# Designing a minibinder against the Banzi virus peptidase domain

Our target is the peptidase S7 domain of the Banzi virus genome polyprotein. The site we are looking at combines a stretch of beta strands with neighboring loops and short helices, and our binder is a small protein of 94 residues.

Here is the target: SGVLWDVPLAPKVEACEHLEDGVFRIIQKGLFGSSQVGIGVAKDGVFHTMWHVTRGAFLMHSGKQLTPTWGSVRKDLVCYGGTWKLDGAWNGVDEVQLIAVPPGKPATNVQTKPGTFVLPTGDEAGAVLLDFPSGTSGSPIIDRHGNILGLYGNGIVLENGAYASAISQAQPGSVAEVET

And here is the starting binder: GKKKEKEKEEDKNTGVIDLSSPEQVVNFLQSMEIYESPLDKETREKFVRKAKEAGDDKEKLKEVLEEFLEEIKDNDELYEEWKEFIEEMIEALN

Folding the sequences together gives this model.
């Protein structure tokens, strides 16, 4: 197969049965202390975040290990405990809300109208012009119905200095092609 | 108990990446099989194998991580994303 393929770990490990839907802070513990490196979103027993937040590392939650089950460096997405469950898509018209969860601060909802931008892949995508600290990556972007349209954090600094983050999303149930 | 109250309350809605564990290093290297990435299949399989062969031997794991950094140093996208993360794991194995 070509360059783009996803390879889920077979769900031979237990599902994340104690993982209630919600928004989680991701803390990295290193030699010199701890810091929030990003945000994850749990839905239907699966934990979703940006790839650059975890880089494929396993996570500990409530004494249980979560191992990655699907990811794409190119899409900058990864999930744990199953196949991708987020299924919203920006409709090209409506305002959206970022549920921003910055390090050391409570969650805050910020409403904005997305723009259309060209991603590094050359594709056009919806993006939000909202600038939060890097530990906010993985925060969910929702529509007025509460559908999760994608995750915040994969963006660029525009010529005028504004940060534009893609509304990063994958297909529910994504699986990688297996090469033999 | 004597644990800081903030840590106890955040365990409920917190995921933790602990970079000081040899098990984390092994899992990080082995997880490369599950990602759509610019690394080709042969390269990914090489490092999964090297991680498995190293087991929990810290010196061997350090060597594998150093070799991995050398492997990706000319791929700007991956090097920028992984360099500091991997260097912290290497340092934690000292």
């Amino acid at each position: 197969s070509g360059v783009l393929w996803d390879v889920p770990l077979a769900p031979k490990v237990e599902a994340c049965e104690h993982l209630e839907d919600g928004v989680f802070r991701i803390i990295q513990k290193g030699l010199f202390g701890s810091s929030q490196v990003g945000i994850g979103v749990a839905k239907d027993g699966v934990f979703h975040t940006m790839w650059h937040v975890t880089r494929g590392a396993f996570l500990m939650h409530s004494g249980k290990q979560l191992t990655p089950t699907w990811g794409s460096v190119r899409k900058d997405l990864v999930c744990y405990g199953g196949t991708w469950k987020l299924d919203g898509a920006w409709n090209g018209v409506d305002e959206v809300q970022l549920i921003a969860v910055p390090p050391g601060k409570p969650a805050t909802n910020v409403q904005t109208k997305p723009g259309t931008f060209v991603l590094p892949t050359g594709d056009e995508a919806g993006a939000v012009l909202l600038d939060f600290p890097s530990g906010t990556s993985g925060s969910p972007i929702i529509d007025r119905h509460g559908n999760i349209l994608g995750l915040y954090g994969n963006g660029i600094v525009l010529e005028n200095g504004a940060y534009a983050s893609a509304i990063s999303q994958a297909q529910p149930g994504s699986v990688a092609e297996v090469e033999t | 108990g004597k644990k800081k109250e903030k840590e106890k309350e955040e365990d409920k809605n917190t995921g933790v990446i602990d970079l000081s564990s040899p098990e984390q290093v092994v899992n990080f290297l082995q997880s490369m099989e599950i990602y759509e990435s610019p690394l080709d299949k042969e390269t990914r399989e090489k490092f999964v194998r090297k991680a498995k062969e190293a087991g929990d031997d810290k010196e061997k794991l350090k060597e594998v991580l150093e070799e991995f950094l050398e492997e990706i140093k000319d791929n700007d996208e991956l090097y920028e994303e992984w360099k500091e993360f991997i260097e912290e794991m290497i340092e934690a194995l000292n």

At the start, binder residues 13 to 17 run alongside the target's strands, making backbone hydrogen bonds with R25, I27, K29 and M60. The binder's second helix lies against target F58, the loop after it reaches target W51 and V73, and its fifth helix covers target W51 and R55.

Every structure and binding effect we discuss is computed, not measured. We compare each variant with the parent sequence, meaning the best design so far.

## 1. W82Y

We begin in the binder's fifth helix, where W82 rests against target W51 and R55. The edit swaps it for a smaller aromatic, tyrosine. When binding to the target is assessed, the variant is predicted to bind about as strongly as the parent sequence, which we keep.

Y82 only grazes target W51 and V73, while binder residues 11 to 13 pick up contacts elsewhere. This suggests that the tryptophan's packing is dispensable.

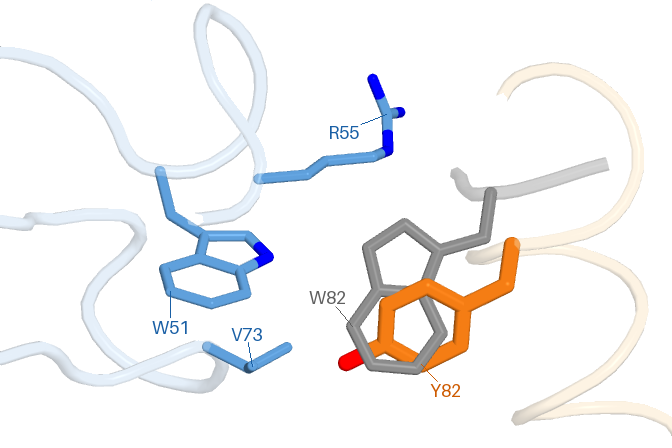
W82Y beside target W51, R55 and V73, with the old side chain in gray, the new one in orange and target residues in blue. These views use one predicted model apiece and draw its polar contacts as dashes; the text follows the consensus of the predictions, so the two can differ.

## 2. G15I, D18E, N27R and Y35A

Binder G15 pairs through its backbone with target R25 and I27, and D18, just past the strand, brushes target K29. In the second helix, N27 leans on target F58, while the loop residue Y35 meets target W51, G71 and V73. With all four edits, the binder is modelled to hold the target about as firmly, so none is carried forward.

I15 keeps the backbone pairing and adds side-chain contact with target F24, F47, L59, H61 and L66. R27 reaches further across the target and hydrogen-bonds to Q65, E18 stays peripheral, and A35 loses target V73. Gains and losses may be cancelling.

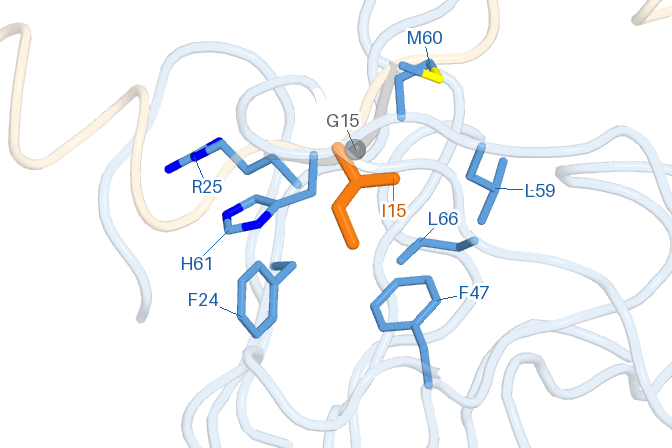
G15I among target F24, R25, F47, L59, H61 and L66.

## 3. N13W and E88H

Binder N13, just before the strand, touches target F24 and pairs with the backbone of R25. E88, in the fifth helix, hydrogen-bonds to the backbone of target L31. With the parent sequence as the baseline, N13W and E88H sharply lower predicted affinity, and we discard them.

The complex has no reliable predicted arrangement, so we have no new contacts to read. A bulky tryptophan might disturb the entry to the strand, but either edit could be responsible.

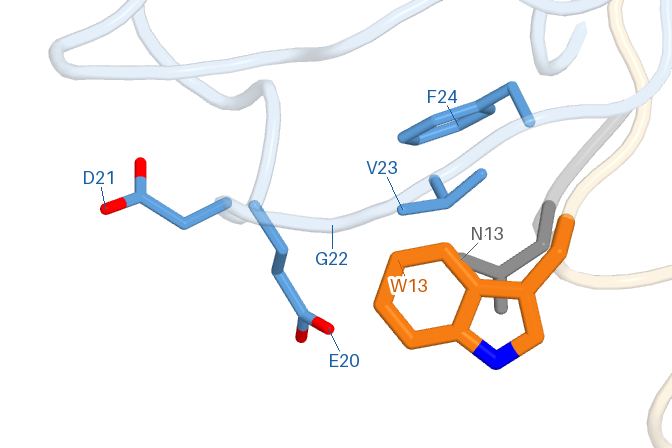
N13W near target E20, D21, G22, V23 and F24.

## 4. Q24I

In the binder's second helix, Q24 sits against target A57 and F58 and hydrogen-bonds to the F58 backbone. In simulations of the complex, the Q24I variant is predicted to bind less favorably than the parent sequence, so glutamine stays.

I24 merely skims target A57. Binder E23 also loses target F58, and binder E81 loses its salt bridge to target R55. The likely lesson is that exposed backbone needs a polar partner, even next to an aromatic ring, and an isoleucine side chain cannot supply one.

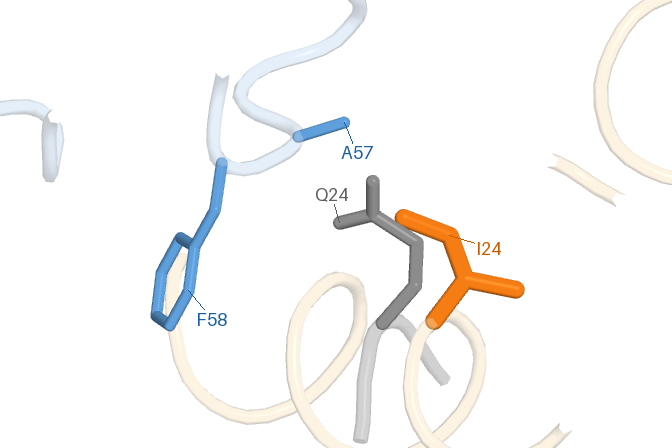
Q24I next to target A57 and F58.

## 5. K12T, N13Y, I17Y and I34L

Binder K12 lightly touches target F24 and H61, N13 meets target F24 and R25, and I34 rests on target T69. The strand residue I17 nestles among target I26, Q28, T54 and L59. The sequence containing these four edits is predicted to bind far more loosely, and we set it aside.

No trustworthy placement emerges. One plausible cause is that tyrosine is too large for the space around I17, though this variant cannot separate that from the other edits.

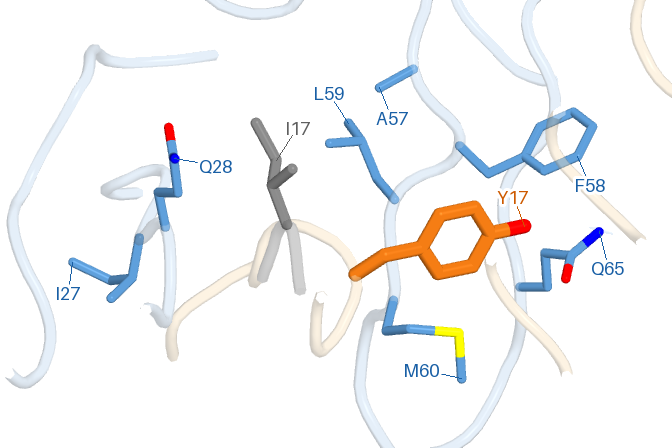
I17Y with target I27, Q28, A57, F58, L59 and M60.

## 6. G15I and Y35A

Now we see two edits from the second variant on their own. Recall that binder G15 offers only backbone bonds, while Y35 contacts target W51, G71 and V73. Assessed for binding, this variant is expected to be about as strong as the parent sequence, which again stands.

I15 settles against target F24, F47, L59 and H61, and A35 retains only target W51. Leaving out D18E and N27R makes little apparent difference. Added packing at position 15 may offset lost packing at 35, or both edits may simply have little effect.

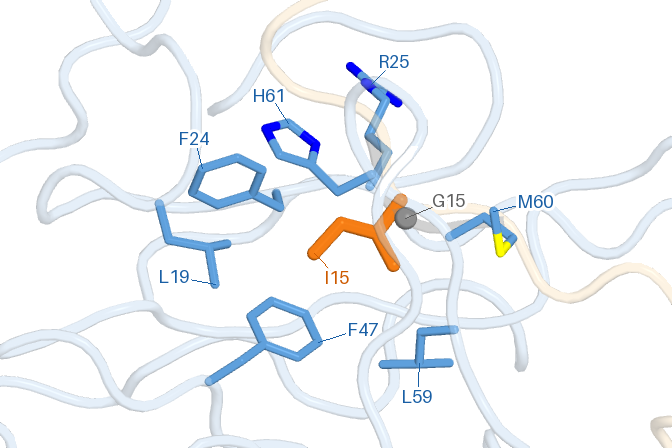
G15I among target L19, F24, F47, L59 and H61.

## 7. F28K and E36L

Binder F28, in the second helix, lies against target R55. The loop residue E36 touches target W5, hydrogen-bonds to S72, and pairs with the backbone of G71 and V73. With F28K and E36L, the binder is predicted to hold the target much less firmly, and neither edit is kept.

The binder cannot be placed with any certainty. Lysine beside target R55 could bring charge repulsion, and leucine cannot make a side-chain hydrogen bond, but we cannot divide the blame.

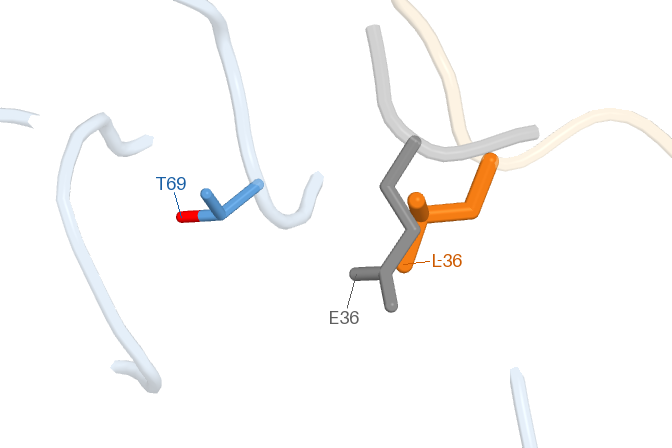
E36L near target T69, with the old binder laid onto the new pose.

## 8. W82R

We return to binder W82, against target W51 and R55, and this time it becomes arginine. Relative to the parent sequence, W82R raises predicted affinity, so this variant becomes our new parent sequence.

Curiously, R82 makes no lasting contact with the target. Binder E88 gains a hydrogen bond to target Q28, while binder E81 gives up its bonds to target R55 and binder L19 its backbone bond to target K29. The helix may be settling differently, but the contacts do not explain the gain. Tyrosine also gave up packing here, without any benefit.

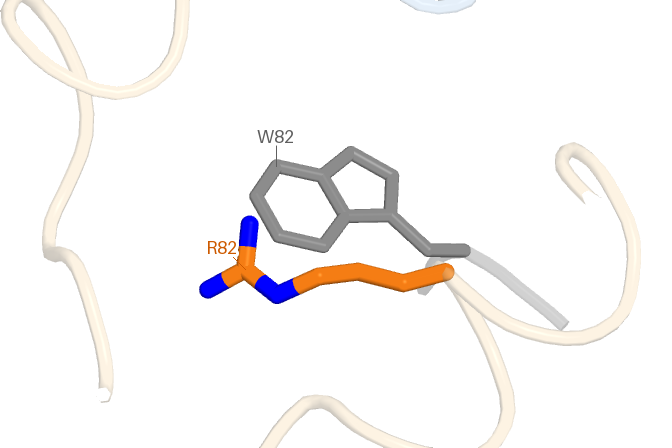
W82R with the old binder laid onto the new pose, and no target residue close enough to draw.

## 9. E88F

In our new parent sequence, binder E88 hydrogen-bonds to target Q28 and forms a salt bridge with R55. In simulations, the E88F variant is expected to bind far less favorably, so we retain the glutamate.

There is no dependable structure to inspect, but here a single edit accounts for the drop. Phenylalanine can replace neither polar interaction, which suggests that an acid suits this position. The earlier variant containing E88H fits that reading.

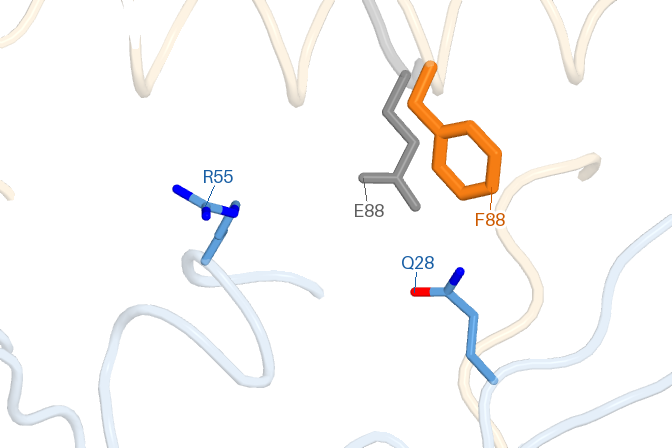
E88F beside target Q28 and R55.

## 10. Q24A

Binder Q24 still contacts target A57 and F58 and bonds to the F58 backbone. The edit trims it to alanine. The sequence containing Q24A is computed to bind much more loosely, and it is dropped.

The prediction settles on no clear binding geometry. Both a large and a small nonpolar replacement have now fared worse, so the glutamine's hydrogen bond probably matters.

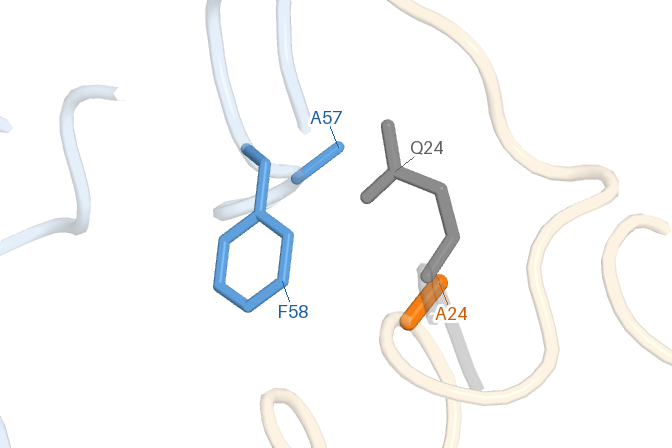
Q24A next to target A57 and F58.

## 11. N13D, E23L, N27K and Y35A

In the parent sequence, binder N13 bonds to the backbone of target V23 and R25 and touches F24. Binder E23 and N27 both contact target F58, with N27 also bonding to the G56 backbone, and Y35 meets target W51 and G71. When we assess the four edits together, predicted binding is far weaker, and the parent sequence stays.

The binder shifts on the target. D13 keeps only its backbone pairing, L23 and K27 still touch target F58, the G56 bond disappears, and A35 leaves target W51. Losing these anchors together may be what dislodges the binder.

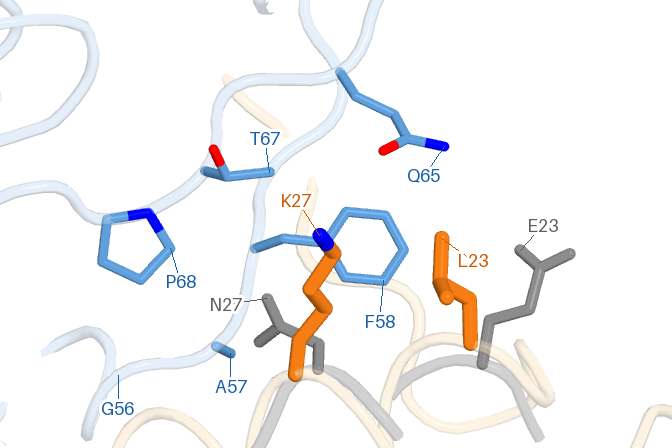
N27K and E23L with target G56, A57, F58, Q65, T67 and P68.

## 12. G15I, L29I, Y35F and E36D

Binder G15 supplies its backbone pairing, and Y35 touches target W51 and G71. Neither L29, in the second helix, nor E36 has a persistent target contact in this parent sequence. With these four edits, the binder is predicted to hold the target more firmly, and all four enter the parent sequence.

I15 fits against target L19, F24, F47, L59 and H61. F35 spreads across target W51, G56, P68, G71, V73 and V78, while I29 and D36 remain unengaged. G15I brought no net gain alongside Y35A, so a reasonable inference is that hydrophobic packing at both positions helps. No single edit can claim the credit.

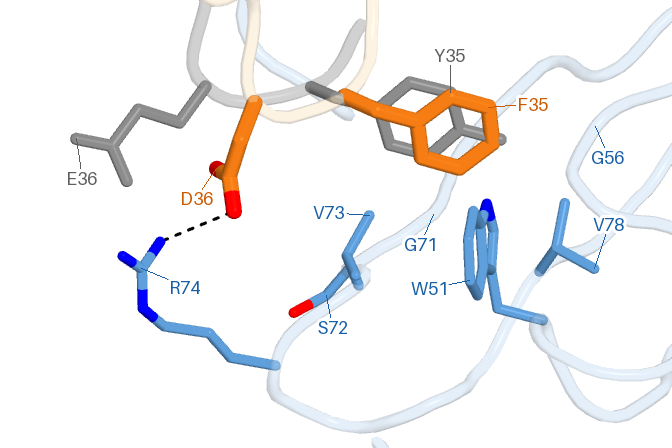
Y35F and E36D with target W51, G56, G71, S72, V73 and V78.

## 13. S21N and E66K

Binder S21, in the loop before the second helix, just brushes target F58. E66, in the fourth helix, has no stable contact with the target. Against the parent sequence, S21N and E66K slightly raise computed affinity, and both are carried forward.

N21 now rests against target F58, K66 stays out of contact, and binder D11 loses a hydrogen bond to target H61. Better coverage of F58 could explain the small gain, although the charge reversal may contribute.

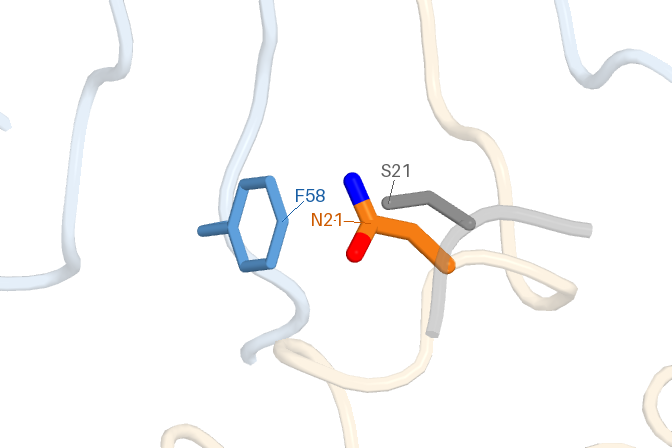
S21N beside target F58.

## 14. L19S, E81K, E84W and F85E

The binder's loop residue L19 lies against target Q28. In the fifth helix, E81 contacts target W51, F85 contacts target R55, and E84 has no regular partner on the target. In simulations, the variant with these four edits is predicted to bind far less favorably, and we keep the parent sequence.

Some new contacts look attractive: S19 hydrogen-bonds to target Q28, W84 touches target R55, and E85 forms a salt bridge with it. But the binder shifts, K81 loses target W51, and binder I17 loses target T54 and its backbone bond to K29. The local gains probably cannot pay for a disturbed strand.

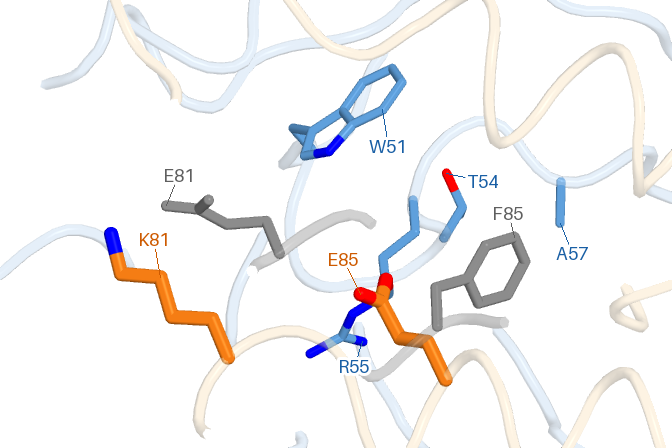
F85E and E81K with target W51, T54, R55 and A57.

## What this target wants

The best design overall is variant 13, which carries G15I, S21N, L29I, Y35F, E36D, E66K and W82R. It is predicted to bind far better than the start, with a confidently modelled interface.

Here is its sequence: GKKKEKEKEEDKNTIVIDLSNPEQVVNFIQSMEIFDSPLDKETREKFVRKAKEAGDDKEKLKEVLKEFLEEIKDNDELYEERKEFIEEMIEALN

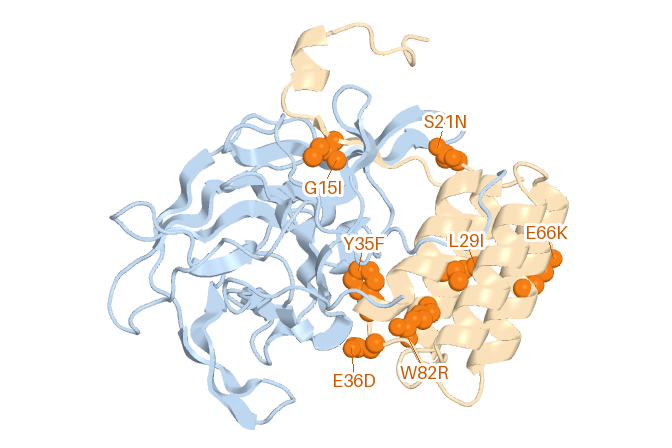
The whole final complex, with the target in pale blue, the binder in pale orange and side chains that differ from the start as orange spheres.

The predictions favor a binder whose residues 13 to 17 pair with the target's backbone, with isoleucines at 15 and 17 filling the neighboring hydrophobic spaces. They favor phenylalanine at binder position 35, against target W51 and V73, at least in combination with I15.

Around target F58, they favor binder Q24 for its hydrogen bond to the backbone, supported by N21, E23 and N27. Facing target R55, they favor an acid at binder position 88 with F85 alongside. At binder position 82, arginine does better than either aromatic, for reasons the contacts leave open.

The clearest things to avoid are nonpolar replacements for binder Q24 and E88. Every variant that changes N13, I17, F28 or F85 also fares much worse, though always with other edits present. Finally, be wary of new side-chain contacts that come at the cost of the strand's backbone pairing.